# Designing a nanobody against a PemK/MazF family toxin

The target was a type II toxin-antitoxin system PemK/MazF family toxin from unclassified Elusimicrobiota.

Target sequence: MNEGKEVRQGQIWLADLGVQEKPVTAGMHYVVVVTCDAICRIRKAVNVVAITTDHGNVLSGLPYVVEVHPHETGLPHTSKINAAQLISIANTRLVKYVGTLNPIVLDKVLTKIKIVLGFEKLP

Starting nanobody, numbered sequentially along the chain: EVQLVESGGGLVQAGGSLRLSCAASGSVSFFSIMGWYRQAPGKQRVVVASIDGNGDAFYSNSVKGRFTISRDNAKNTVYLQMNSLKPEDTAVYYCWLFDDEERLYWGQGTQVTVSS

Backbone model:
Amino acid sequence: MNEGKEVRQGQIWLADLGVQEKPVTAGMHYVVVVTCDAICRIRKAVNVVAITTDHGNVLSGLPYVVEVHPHETGLPHTSKINAAQLISIANTRLVKYVGTLNPIVLDKVLTKIKIVLGFEKLP
Amino acid sequence: EVQLVESGGGLVQAGGSLRLSCAASGSVSFFSIMGWYRQAPGKQRVVVASIDGNGDAFYSNSVKGRFTISRDNAKNTVYLQMNSLKPEDTAVYYCWLFDDEERLYWGQGTQVTVSS
């Protein structure tokens, strides 16, 4: 049920991140839900990481970034998931479901979050 | 560049129906997401509905079951069929388009007023 779609880990959504102070990502943006399913069931907010096309190629080669392709995301362009842009948002900020990452790609994203949080060493 | 023109707003009694249209001019990608926000007096803009190029729709809980969003890709036009209207649906309704380059475009808004 798309209108009442249950928010779960690994889903990609268009989200309205609102007004933020730089360098925090703001406005309408694609995100990956990274909150585990058990917590998604009991909270009305989720943790997300930002996805961007990175037209300026400023994220290339960074140890906390995962490159993803249209067949993996449902997005029109090759994109980069920036695990350093870890944000908490209310579920009501989710505007449109786009797709779901397969478990292999999701595991890469979660590993990058561990790096950002200091649970894993930089490669 | 994209320009959005809304139409179809107006005054209607509770229980009535209205159909909003939003025509996009310019280059509109299949990957664009289109939708509607509304802003009631003294409140923040909130999402109403969204739709992708495949016709997959999303609705806020407050309009689910009463409103239907649809999209004509040949005309680059999105529609919002609003049924069973309530006074709390009174707002300015804004069309928006989020394109494949992650640019966001807004319409000028159209007033919907639902009298009891």

All structures and changes in binding were computed, and none was measured.

## The binder's loops around target Leu14 and Pro76

The first design put glutamine in place of Phe31 and phenylalanine in place of Ile33, both in CDR1, and was predicted to be very harmful. Phe31 had rested against target Pro76, and Ile33 against target Leu14 and Lys96. The variant could not be placed reliably on the target. Losing one ring or crowding in another could have been responsible.

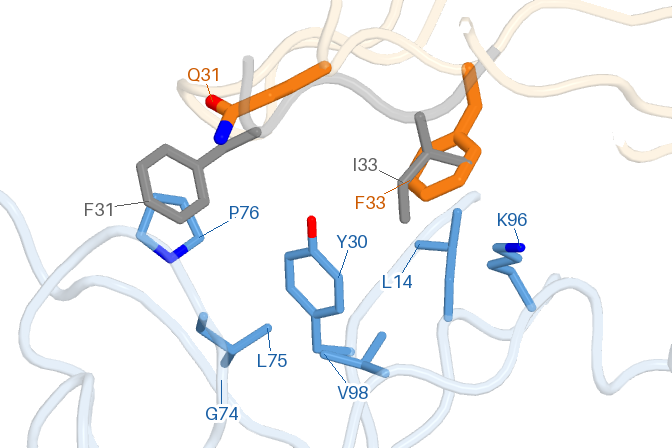
Glutamine in place of Phe31 and phenylalanine in place of Ile33 near target Leu14, Pro76 and Lys96, with old side chains gray, new ones orange and target residues blue. Here and below, any dashes link polar atoms that lie close in one sampled model; some don't hold up in repeat predictions, and the text doesn't count them.

Tryptophan in place of Tyr59 in CDR2, with phenylalanine in place of Trp96 in CDR3, ranked better and became the current lead. The larger ring at 59 lay against target Glu3, which tyrosine had only grazed. Phe96 kept target Val95 but gave up Leu14 and Met28, and binder Glu102 lost its hydrogen bond to target Thr53. These contacts did not clearly explain the gain.

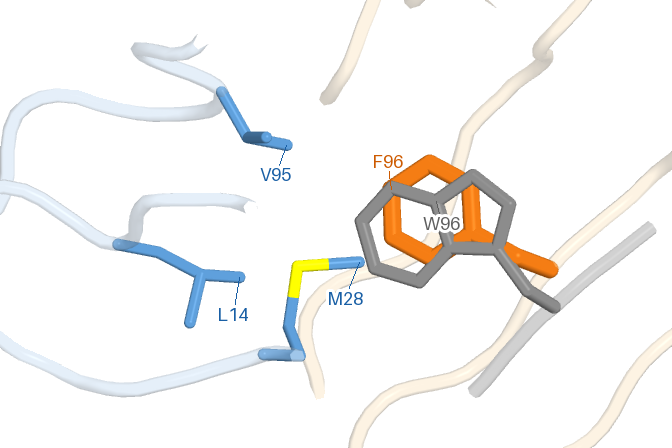
Phenylalanine in place of Trp96, beside target Leu14, Met28 and Val95.

Serine in place of Asp52 in CDR2 and histidine in place of Asp100 in CDR3 were strongly disfavored by the calculation. Asp52 had formed a salt bridge with target Lys96, while Asp100 had touched target Pro76 and made a backbone hydrogen bond to His77. No dependable complex emerged, perhaps because serine could not replace the charge paired with the lysine.

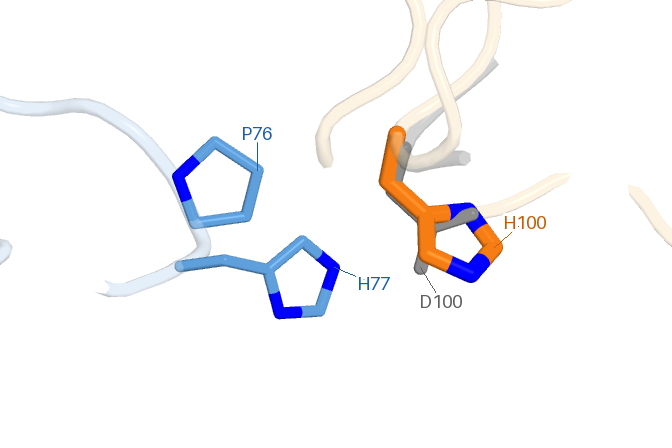
Histidine in place of Asp100, laid onto the earlier pose near target Pro76 and His77.

Glutamate in place of Asp56 in CDR2, with asparagine in place of Glu102 in CDR3, ranked far worse. Asp56 had only brushed target Met1 and Lys96, whereas Glu102 had leaned on target Tyr30. The binding position became uncertain, possibly because asparagine was shorter and uncharged.

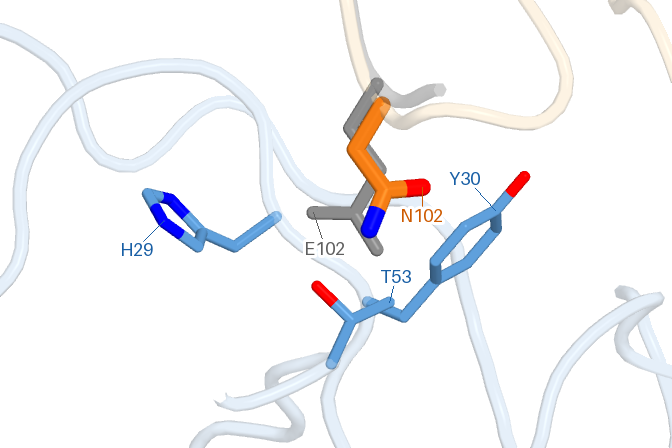
Asparagine in place of Glu102, near target Tyr30 and Thr53.

Leucine in place of Ile33 and glycine in place of Leu104, in CDR3, were predicted to be severely damaging. Ile33 had fitted against target Leu14, Tyr30 and Lys96, and Leu104 had covered target Met28. The variant had no trustworthy placement. Leucine's different branching may have fitted poorly, and glycine both removed a hydrophobic side chain and could loosen the loop.

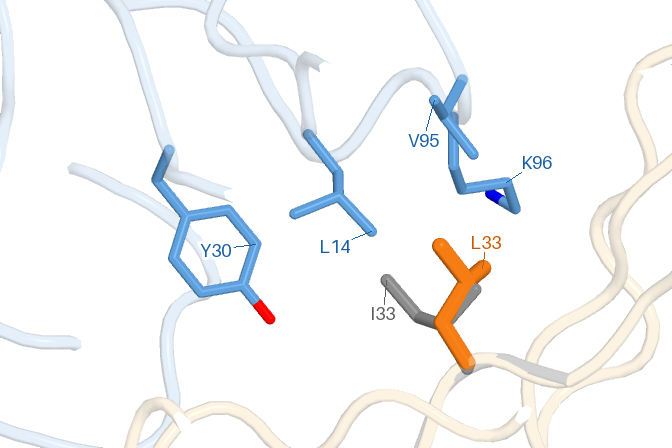
Leucine in place of Ile33, laid onto the earlier pose near target Leu14, Tyr30 and Lys96.

## CDR2 and the target's lysines

Tyrosine in place of Phe31 and aspartate in place of Phe58, in CDR2, were predicted to be helpful, and this design became the current lead. Tyr31 added target Leu75 to the contact with Pro76. Phe58 had lain against target Trp13, Val95 and Lys96. Asp58 retained Trp13, formed salt bridges with target Lys5 and Lys96, and hydrogen-bonded to the Tyr97 backbone.

Binder Asp56 also engaged both lysines, while Asp52 lost its salt bridge. An acid plausibly suited this positively charged patch better than a ring, although the two swaps were not tested separately.

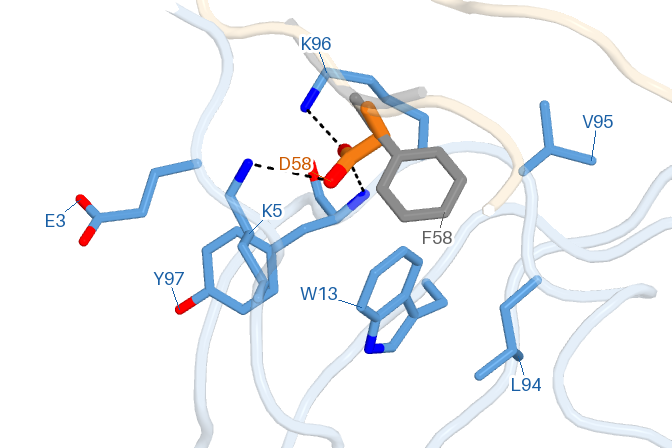
Aspartate in place of Phe58, among target Lys5, Trp13, Lys96 and Tyr97.

Histidine in place of Asp100 and tyrosine in place of Glu101, neighbors in CDR3, ranked worse than the current lead. His100 preserved the contact with target Pro76 and the backbone hydrogen bond to His77. Tyr101, however, only skimmed His77, to which glutamate had hydrogen-bonded, making it the likelier cause.

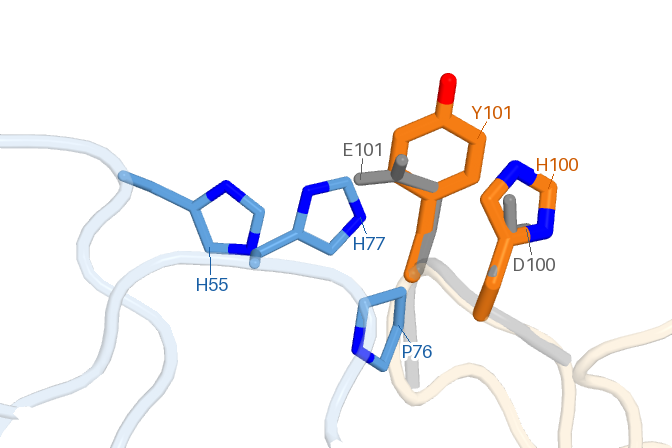
Histidine in place of Asp100 and tyrosine in place of Glu101, near target His55, Pro76 and His77.

Glutamine in place of Ile51 and tyrosine in place of Ala57, both in CDR2, were predicted to be tolerated, with little net change, and were not kept. Position 51 remained marginal to target Lys96. Position 57 still hydrogen-bonded to target Lys5 through its own backbone, which needs no particular side chain. Binder Asp56 lost its backbone hydrogen bond to Lys96 without evident cost.

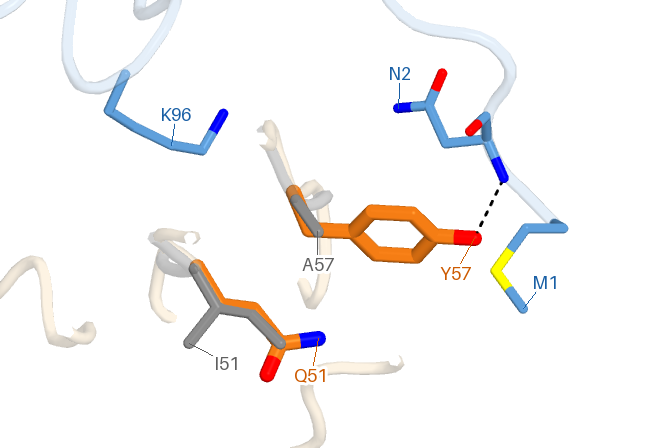
Glutamine in place of Ile51 and tyrosine in place of Ala57, near target Met1, Asn2 and Lys96.

The calculation heavily disfavored phenylalanine in place of Ile51 combined with aspartate in place of Glu102. Ile51 had scarcely met the target, but Glu102 had contacted target Tyr30 and, in this lead, hydrogen-bonded to Thr53. The complex could not be modelled with confidence. Aspartate kept the charge, so reach may have mattered, though the ring at 51 could also have disturbed CDR2.

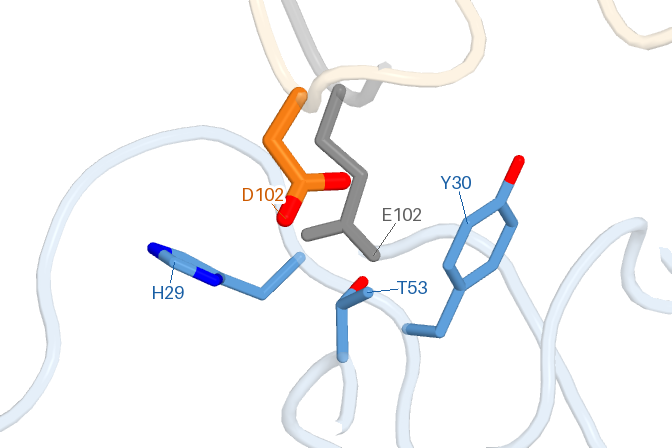
Aspartate in place of Glu102, laid onto the earlier pose near target Tyr30 and Thr53.

Tyrosine in place of Ser50 in CDR2, together with tyrosine in place of Phe96, was predicted to be very harmful. Ser50 had nestled against target Val95 and Lys96, hydrogen-bonding to the Val95 backbone, and Phe96 now touched target Met28 and Val95. No reliable arrangement was found. A large ring at 50 may not have fitted, or the added hydroxyl at 96 may have lacked a partner.

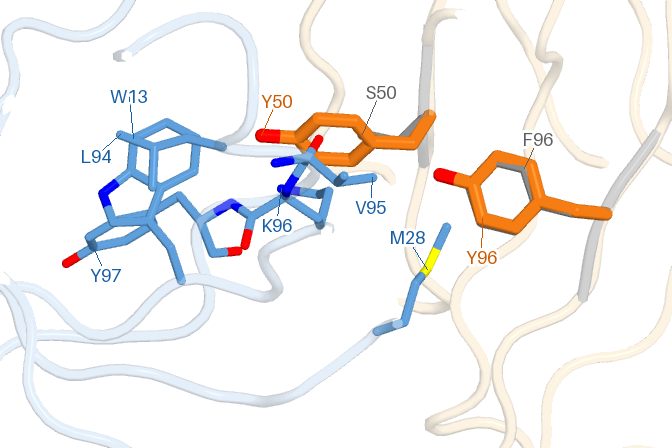
Tyrosine in place of both Ser50 and Phe96, laid onto the earlier pose near target Met28, Val95 and Lys96.

Serine in place of Asp58 and tyrosine in place of Trp59 ranked much worse. Ser58 merely touched target Lys96, and Tyr59 lost tryptophan's contact with target Asn2. The salt bridges from binder positions 56 and 58 all disappeared. Binder Asp52 regained its bridge to Lys96 and Gln44 hydrogen-bonded to target Arg93, apparently without compensating. This supported a central role for the acid at 58.

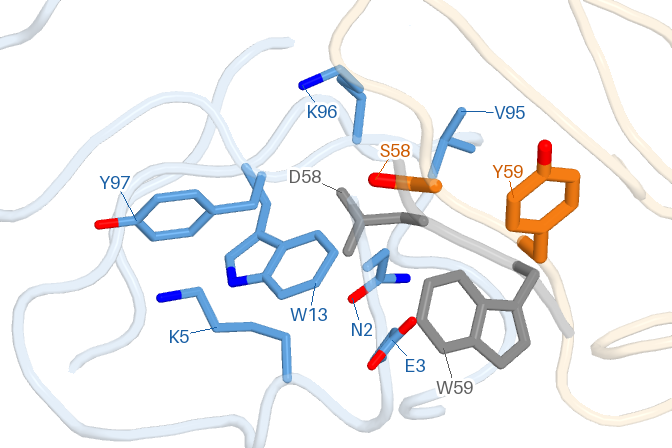
Serine in place of Asp58 and tyrosine in place of Trp59, near target Asn2, Lys5, Trp13 and Lys96.

## The hydrophobic patch and the target's Val95 strand

Threonine in place of Ala57 and aspartate in place of Phe98, in CDR3, were predicted to be highly damaging. Ala57 had bonded to target Lys5 through its backbone, while Phe98 had spanned target Leu14, Met28 and Tyr30. The variant found no convincing position. Since 57 had accepted tyrosine, replacing a ring with a charge on a hydrophobic surface seemed the likelier problem.

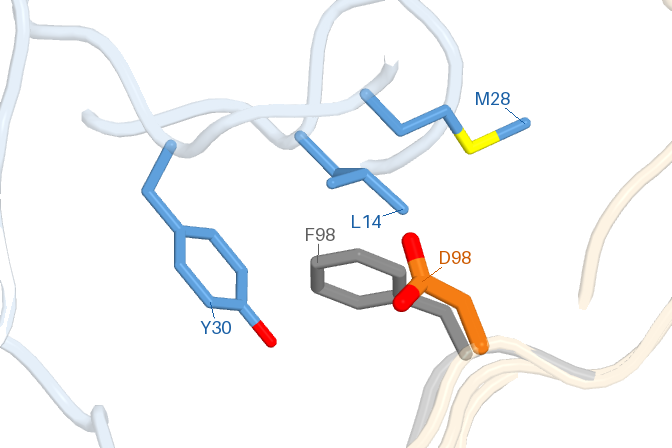
Aspartate in place of Phe98, laid onto the earlier pose near target Leu14, Met28 and Tyr30.

Methionine in place of Ile33 and tyrosine in place of Ile51 also ranked far worse, leaving the binding geometry unresolved. Ile33 had sat against target Leu14 and Lys96, with Ile51 at the fringe. Phenylalanine, leucine and methionine at 33 had now each accompanied a large decline. That suggested a need for isoleucine's shape, although each had come with another swap.

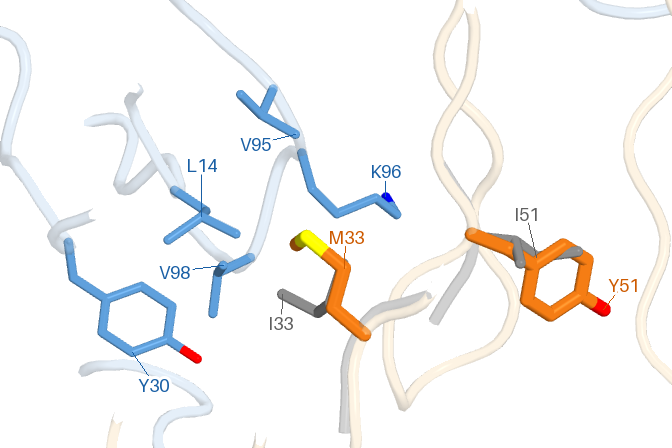
Methionine in place of Ile33 and tyrosine in place of Ile51, laid onto the earlier pose near target Leu14, Tyr30 and Lys96.

Leucine in place of Ser50 with valine in place of Ile51 was strongly disfavored, and its placement was unreliable. Valine was a modest change at a position with little target contact. Leucine, however, could not reproduce serine's hydrogen bond to the target Val95 backbone. Like tyrosine, it may have been too large there.

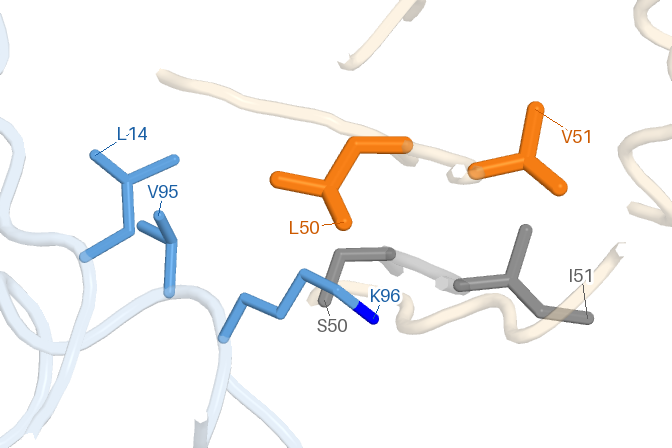
Leucine in place of Ser50 and valine in place of Ile51, near target Leu14, Val95 and Lys96.

## CDR3 and the surface from target Met28 to His77

Glutamine in place of Ile51 and tyrosine in place of Glu101 were predicted to be harmful. Gln51 stayed peripheral, and Tyr101 rested against target His77 without glutamate's hydrogen bond. Binder framework residue Tyr37 also lost its hydrogen bond to target Asp16. Gln51 had been tolerated earlier, so suspicion again fell on Tyr101.

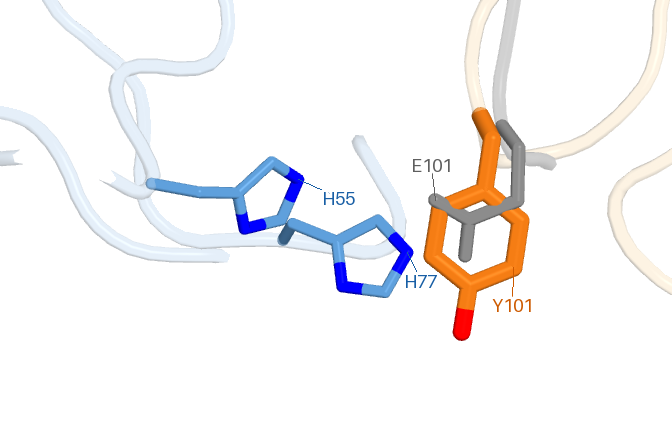
Tyrosine in place of Glu101, near target His55 and His77.

Phenylalanine in place of Tyr31, with glycine in place of Glu102, ranked worse. Phe31 kept target Pro76 but lost Leu75. Gly102 offered nothing to replace glutamate's contacts with target Tyr30 and Thr53, and either loss could have mattered. The decline was milder than in the designs with asparagine or aspartate at 102, so shortening alone probably did not explain those.

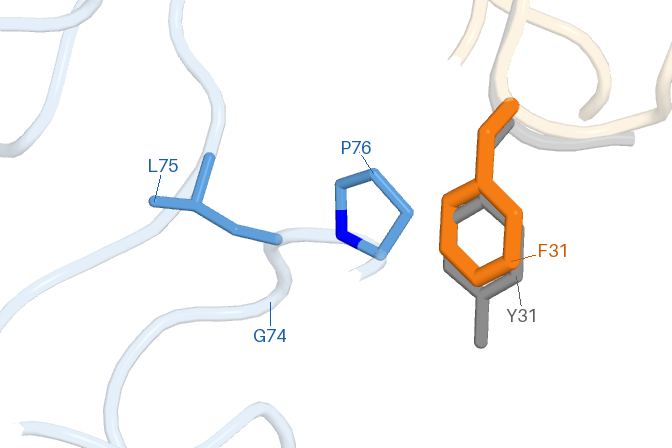
Phenylalanine in place of Tyr31, beside target Gly74, Leu75 and Pro76.

Glutamate in place of Ile51 and leucine in place of Phe98 were predicted to be very damaging, and no credible complex resulted. Leucine was hydrophobic but may have covered target Leu14, Met28 and Tyr30 less well than the flat ring. A charge at 51, which had hardly reached the target, might instead have unsettled the nanobody itself.

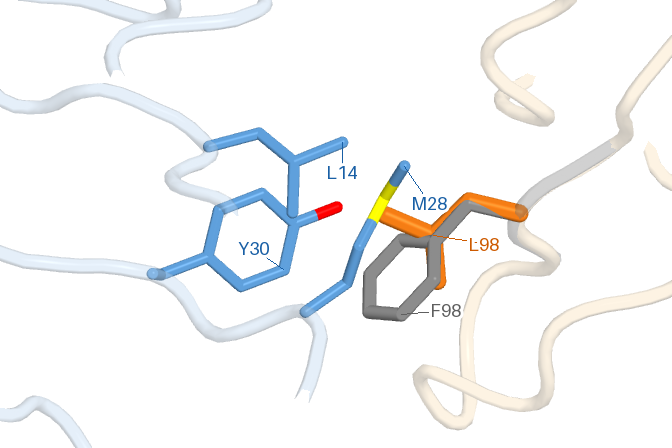
Leucine in place of Phe98, laid onto the earlier pose near target Leu14, Met28 and Tyr30.

The calculation disfavored tyrosine in place of Trp59 paired with phenylalanine in place of Leu104. Tyr59 again lost the contact with target Asn2. Phe104 still met target Met28, but binder Tyr37 no longer did, suggesting that the larger side chain had displaced a useful contact.

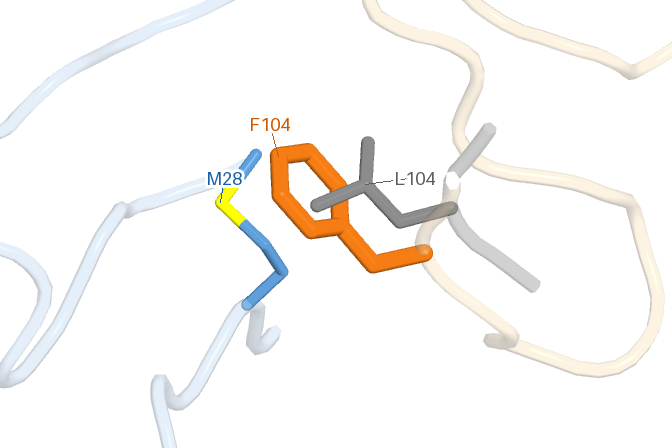
Phenylalanine in place of Leu104, beside target Met28.

Serine in place of Asp52 and histidine in place of Asp100, now made in the current lead, were predicted to be advantageous and were kept. Ser52 only lightly touched target Lys96 and Tyr97, and His100 retained aspartate's contacts with target Pro76 and His77. Binder Asp56 lost its backbone hydrogen bond to Lys96, and Glu102 its bond to Thr53, so the contacts did not explain the gain.

The same pair had ranked far worse when Asp52 supplied a salt bridge to target Lys96. Binder Asp56 and Asp58 had since taken that role, which probably made Asp52 dispensable.

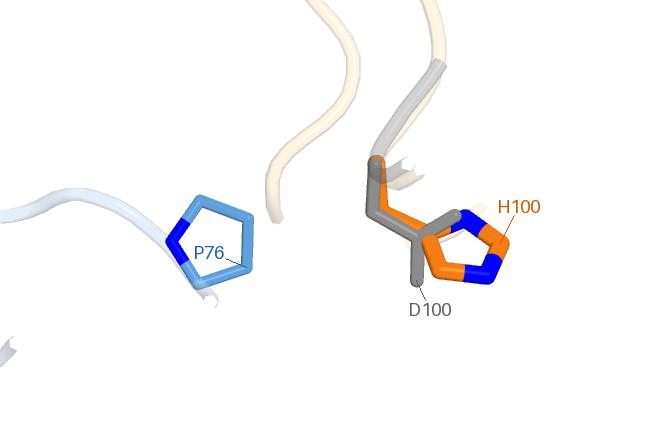
Histidine in place of Asp100, beside target Pro76.

## What the target wants from a binder

This last design was the best overall. It ranked far better than the start, had a confidently predicted interface, and carried Tyr31, Ser52, Asp58, Trp59, Phe96 and His100.

Final sequence: EVQLVESGGGLVQAGGSLRLSCAASGSVSFYSIMGWYRQAPGKQRVVVASISGNGDADWSNSVKGRFTISRDNAKNTVYLQMNSLKPEDTAVYYCFLFDHEERLYWGQGTQVTVSS

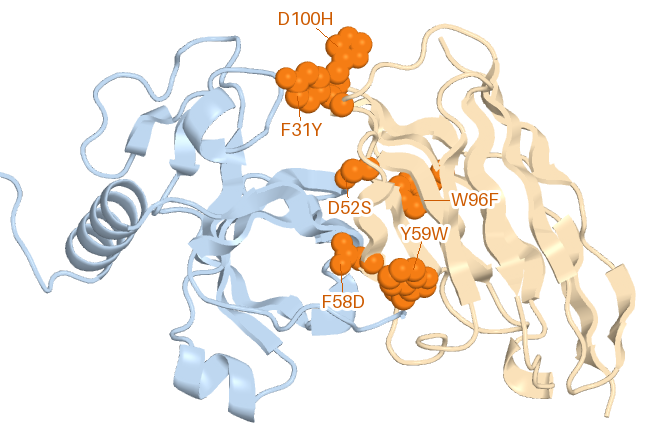
The final complex, with the target pale blue, the binder pale orange and the side chains that differ from the start as orange spheres.

The predictions favored acids at binder positions 56 and 58 facing target Lys5 and Lys96, with a small, hydrogen-bonding Ser50 against the Val95 backbone. They also favored closely fitted hydrophobic side chains, Ile33, Phe96, Phe98 and Leu104, over target Leu14, Met28, Tyr30 and Val95. Around the edges, the preferred designs had Tyr31 against target Leu75 and Pro76, Trp59 near the target's N-terminus, Glu101 bonded to target His77, and Glu102 against target Tyr30.

Because swaps came in pairs, these individual preferences remained inferences. The predictions argued against bulk at binder position 50, reshaping 33, removing the ring at 98, replacing the glutamates at 101 and 102, and leaving target Lys96 without an acidic partner.